The target is a 4Fe-4S ferredoxin from the Asgard group.

Target sequence: MIREKGRLLLVGSCMMSRYPEIVEEHVKRKGGYAILQVCLEETHVNQAGFKIGSIVRYSNLEEVVALTVDGSPHCVQLHFVIEDIKRHFTPDVETDHYVVERGKVHQISPKAVKRARHLSKIQKMFDKG

Starting binder sequence: SMSIYEEAYRFSAKKNREMDDFHRKYPGVSEEADRKFMKFMDKQMRKVRKFMRKFFAWQDKHN

Co-folded model of the target and the binder:
Amino acid sequence: MIREKGRLLLVGSCMMSRYPEIVEEHVKRKGGYAILQVCLEETHVNQAGFKIGSIVRYSNLEEVVALTVDGSPHCVQLHFVIEDIKRHFTPDVETDHYVVERGKVHQISPKAVKRARHLSKIQKMFDKG
Amino acid sequence: SMSIYEEAYRFSAKKNREMDDFHRKYPGVSEEADRKFMKFMDKQMRKVRKFMRKFFAWQDKHN
């Protein structure tokens, strides 16, 4: 039996409390995501990076998606960590990034992740130009 | 000798203290503060990445 690779959705804790309906919608995409809630205000980013990196390295994953609120310095660190793990440890895993600003979901490119804490604003500039 | 898990704990505590110190030093929101934060994050992640290589190499040898 051929085993399909999985998909992992990393969700900031603020997303679970503020926008559970958006989280539910994203969990159901592409045939379903395994979900992991991350609270970087309670868990230091370095410890989250070791845990997430270990999970991605030892799991049969084809995609990791980060979904957070926009503008939070703690939550932007999750997007950074995911790109660093992909670039240096698991290059074959696809990554995607979404942020929510005032209830509106924005898809964020890896390039925008490196530019600013307010990722939706940077992505809008890329989209216009 | 110190275990890799104890090293990871101490490393993480040091990095978190550096992050807290950064936010105390630069508490405002501005275009300049964002640039300083992104530079700080790049430096922080470089150090974290070096330690992740050590930690993951240890895992591969002992798993």

Nothing here was tested in a lab: the structures and all effects on binding are model predictions.

Round 1 applies M38A+R53N+Q59L to the starting minibinder, our first parent, and the variant ranks lower. In the parent, M38 lies against the target's F80 and K114 to A116, while R53 hydrogen-bonds to target H88 and Q59 to target S54 and R57. Alanine offers less bulk, asparagine less reach and leucine no polar group. The variant cannot be placed reliably, and any of these losses could be responsible.

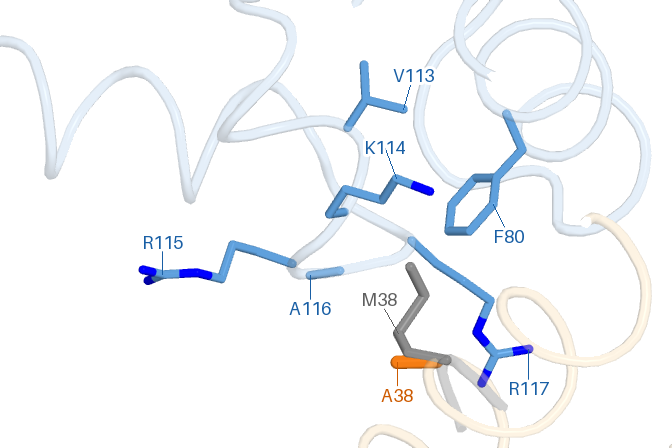
M38A, overlaid on the parent's pose near target F80 and K114 to R117, with the old side chain gray, the new one orange and target residues blue. These views use one predicted model apiece and draw its polar contacts as dashes; the text follows the consensus of the predictions, so the two can differ.

Round 2 tries F11I, and predicted binding is essentially unchanged. The phenylalanine only grazes the target's F50, and the isoleucine only grazes its N46. This position seems to contribute little here, and the parent stays.

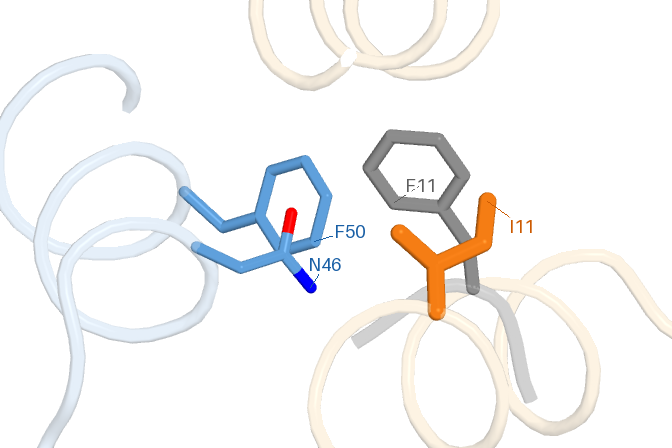
F11I beside target N46 and F50.

In round 3, M41Y+R53Y+D60Q is expected to reduce affinity. The parent's flexible M41 rests on target Q77 and F80, where a rigid ring may fit poorly. The other changes remove the arginine that bonds to target H88 and the charge that pairs with target R57. With no dependable pose, these explanations remain guesses.

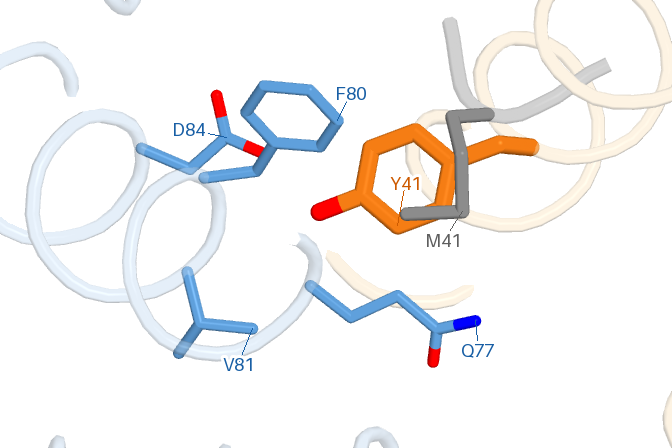
M41Y among target Q77, F80, V81 and D84.

Round 4 brings A8S+F11W+M52R, and predicted binding is weaker. Binder positions 8 and 11 hardly reach the target, but M52 sits against its F50 and F89. Putting a charge between those aromatic rings is a plausible cost, though the changes come together and the binding mode is uncertain.

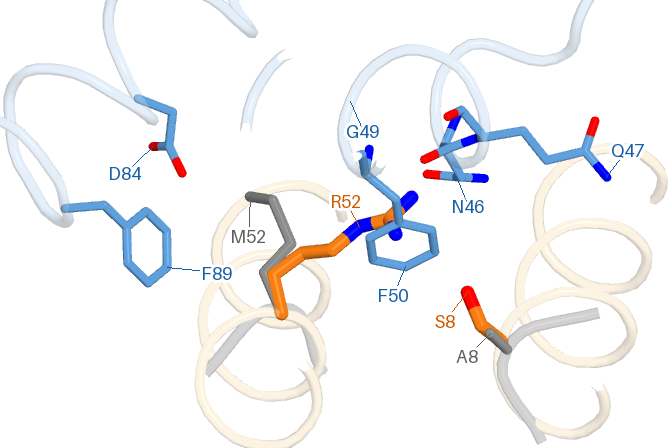
M52R and A8S, overlaid on the parent's pose near target N46, F50 and F89.

R53V+Q59N+D60W, in round 5, ranks lower. The parent uses these positions for polar bonds to the target's H88, S54, R57 and Y58. Valine cannot make such bonds, asparagine may fall short, and tryptophan has no charge for a salt bridge. No convincing complex emerges.

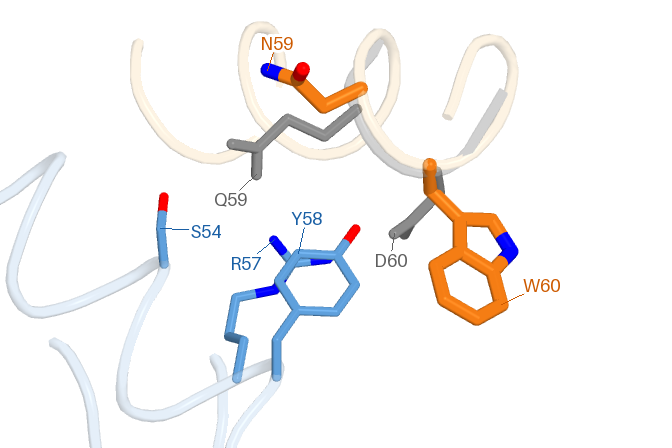
D60W and Q59N, overlaid on the parent's pose near target S54, R57 and Y58.

Round 6 tests D60Q alone, and it is expected to reduce affinity. D60 forms a salt bridge with target R57 and a hydrogen bond with target Y58. Glutamine is polar but longer and neutral, and this change is enough to leave the pose in doubt. The acid probably matters, which could also help explain rounds 3 and 5. The starting design remains the parent.

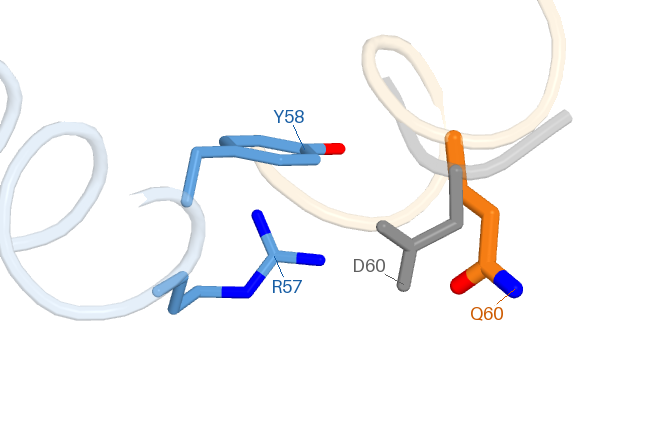
D60Q next to target R57 and Y58.

Round 7 introduces A13S+N16H+D34N, and predicted binding is much stronger. Where alanine had no steady contact, S13 hydrogen-bonds to the target's H44. H16 gives up the asparagine's bond to H44, but its ring lies against both H44 and target H74. Nearby, binder M19 gains contact with target P73 and H74.

On the second helix, N34 trades a salt bridge with target R117 for a bond to that residue's backbone and contact with A116. Binder R53 also loses its bond to target H88, so that bond appears dispensable. This round cannot divide the credit, and all three changes pass into the new parent.

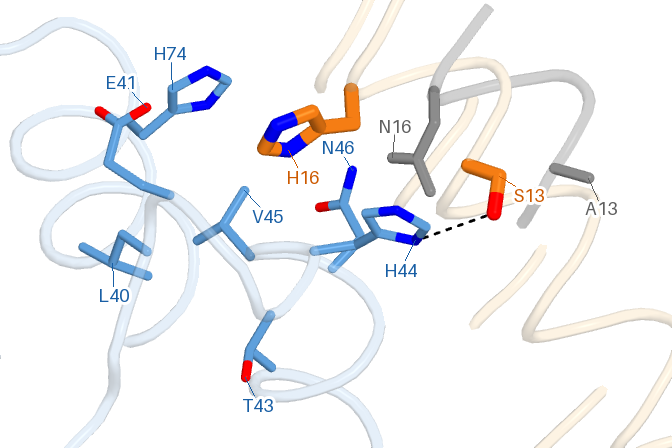
N16H and A13S near target H44 and H74.

Round 8, V29A+F37M+M41E, ranks far lower. In the parent, loop residue V29 touches target H118, F37 covers target P73, V76 and R117, and M41 meets target Q77 and F80. The changes shrink the first, take the ring from the second and charge the third. Together they probably erode the nonpolar packing, but the model finds no trustworthy pose to show it.

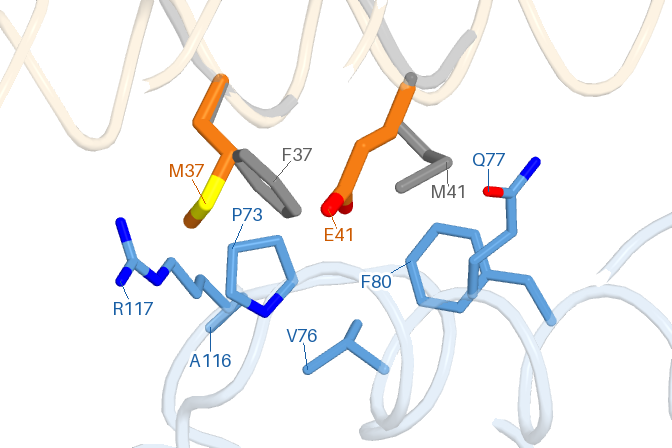
M41E and F37M, overlaid on the parent's pose near target P73, V76, Q77 and F80.

In round 9, F56L is expected to reduce affinity sharply. Leucine still touches the target's R57 and F89 but no longer reaches its G53, and binder Q59 loses its bond to R57. Glycine leaves an open spot on a helix surface, which a broad phenylalanine ring seems to fill better. Being hydrophobic is apparently not enough.

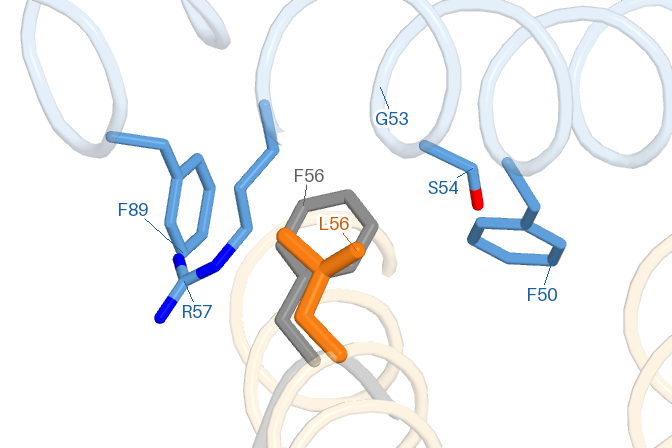
F56L facing target G53, R57 and F89.

Round 10 makes the reversion H16N, and predicted binding is much weaker. Asparagine recovers its hydrogen bond to target H44 but loses target H74, and binder M19 comes away from P73 and H74. This isolates H16 as important to the parent, likely because its ring extends the packing toward H74. The histidine stays.

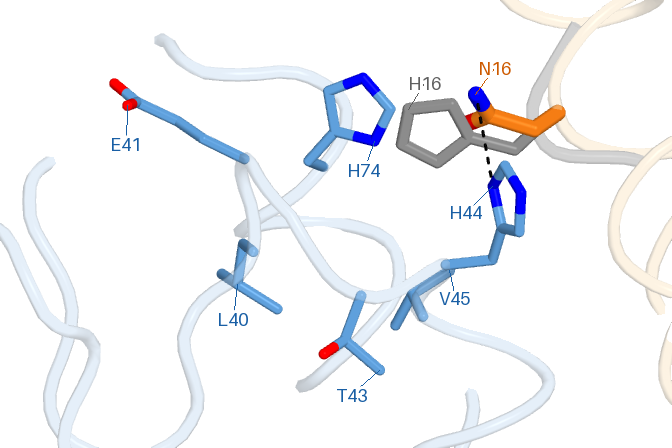
H16N near target H44 and H74.

With H23D, round 11 is expected to enhance affinity. The histidine touched target P73 and hydrogen-bonded to target R117. Aspartate keeps the P73 contact and forms a salt bridge with the arginine. Since D34N removed R117's earlier acidic partner, supplying another from the first helix is a likely source of the gain. This variant becomes the parent.

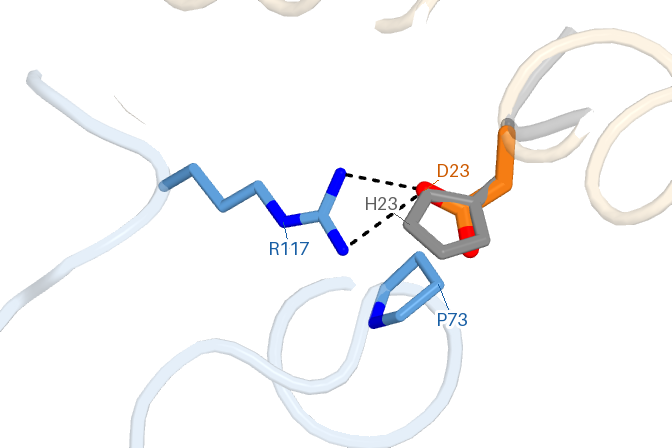
H23D beside target P73 and R117.

Round 12 combines H16V+R49S+M52L and ranks far lower. Valine removes the ring that meets target H74. Serine gives up the charge and reach with which R49 bonds to target D84 and H88, and leucine reshapes the side chain lying on target F50, I85 and F89. The pose is unreliable, and although round 10 makes position 16 a suspect, all three may contribute.

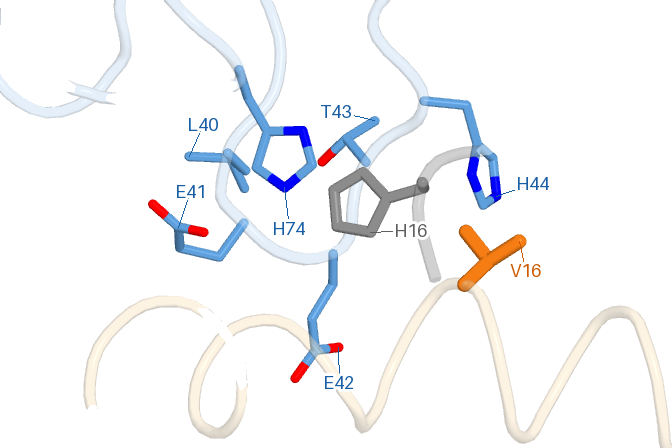
H16V, overlaid on the parent's pose near target H44 and H74.

Predicted binding is much weaker for round 13's H16N+V48R+R49H. R48 adds hydrogen bonds to the target's N46 and Q77, but binder Q44 loses its own bond to Q77. H49 touches target H88 and F89 without the arginine's salt bridge to D84, and N16 again misses H74. The new bonds do not appear to offset these losses, though V48R cannot be judged separately.

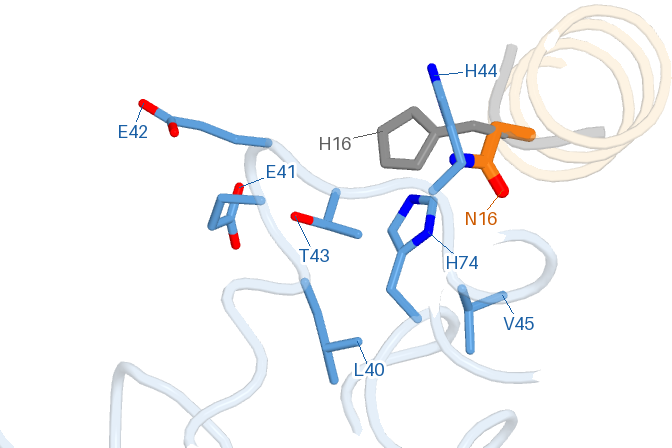
H16N among target T43, H44 and H74.

Round 14 tries Y9K+K15I+M41S, which is expected to reduce affinity greatly. The parent's Y9 lies on target H44 and Q47, while K15 only brushes target N46. Losing the tyrosine ring and M41's reach to target Q77 and F80 seems the likelier cause, but there is no credible pose to check. Every replacement of M41 so far has ranked lower, always alongside other changes.

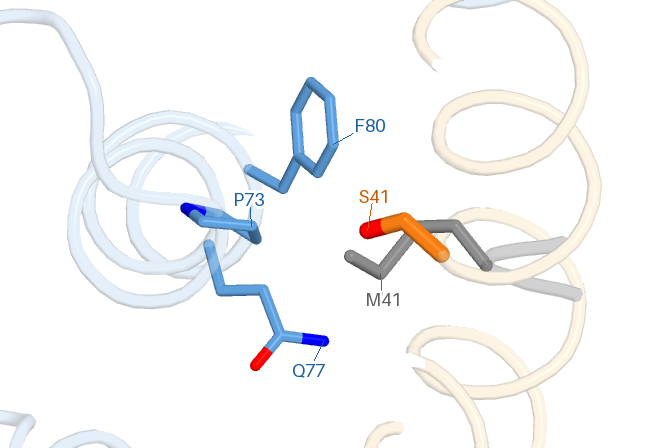
M41S near target P73, Q77 and F80.

In round 15, S13T+M38Q+F55L ranks lower. T13 keeps the bond to target H44, and L55 still touches target F50. Q38 shows the clearest difference: it bonds to the backbone of target R115 but loses methionine's contacts with F80, K114 and A116. Binder Q44 and M45 also lose hold of target Q77. Reduced packing may explain the drop, although M38Q is not tested alone.

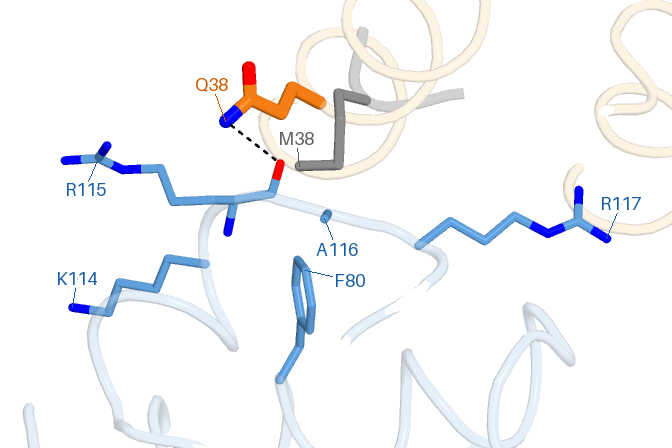
M38Q beside target F80 and K114 to R117.

Round 16 makes the single change S12L, and predicted binding is much weaker. Serine nestles among the target's H44, N46 and Q47 and hydrogen-bonds to the Q47 backbone. Leucine reaches target F50 but loses that bond and the H44 contact. Binder A8 and F11 also part from F50, and Y9 from H44, suggesting that the extra bulk pushes the first helix out of place.

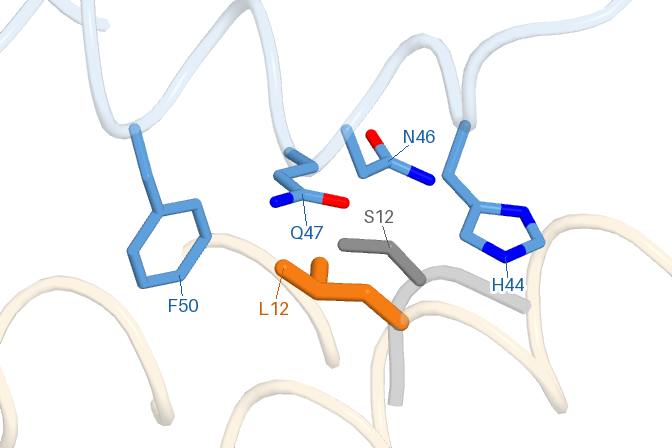
S12L among target H44, N46, Q47 and F50.

The best design is the round 11 parent, carrying A13S+N16H+H23D+D34N. It ranks far higher than the start and has a confidently modelled interface.

Final binder sequence: SMSIYEEAYRFSSKKHREMDDFDRKYPGVSEEANRKFMKFMDKQMRKVRKFMRKFFAWQDKHN

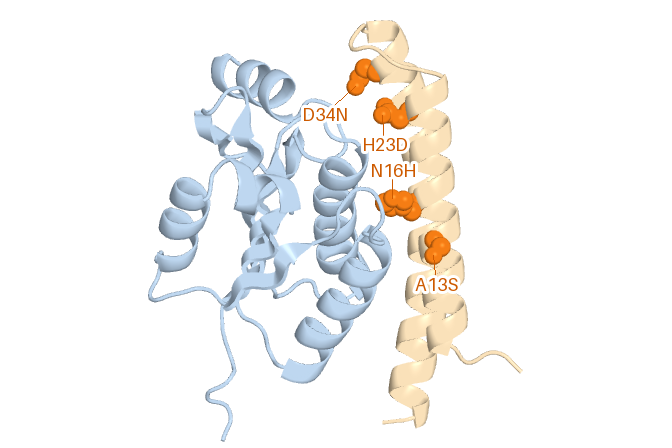
The final complex, with the target pale blue, the binder pale orange and the side chains changed from the start as orange spheres.

For this target, the predictions favor a first helix that fits closely around the target's H44, Q47 and H74. That means a small hydrogen-bonding serine at binder position 12 and a histidine at 16, with S13 adding a bond to H44. They also favor acids facing the target's arginines, D23 for R117 and D60 for R57, and a phenylalanine at binder position 56 over target G53.

With less certainty, since the evidence comes from combined changes, they favor nonpolar F37, M38, M41 and M52 along the target's P73, F80 and F89, and an arginine at binder position 49 opposite target D84. Avoid bulk at 12, a smaller side chain at 16 or 56, and a neutral residue at 60, and be wary of trading the methionines' packing for polar or charged groups.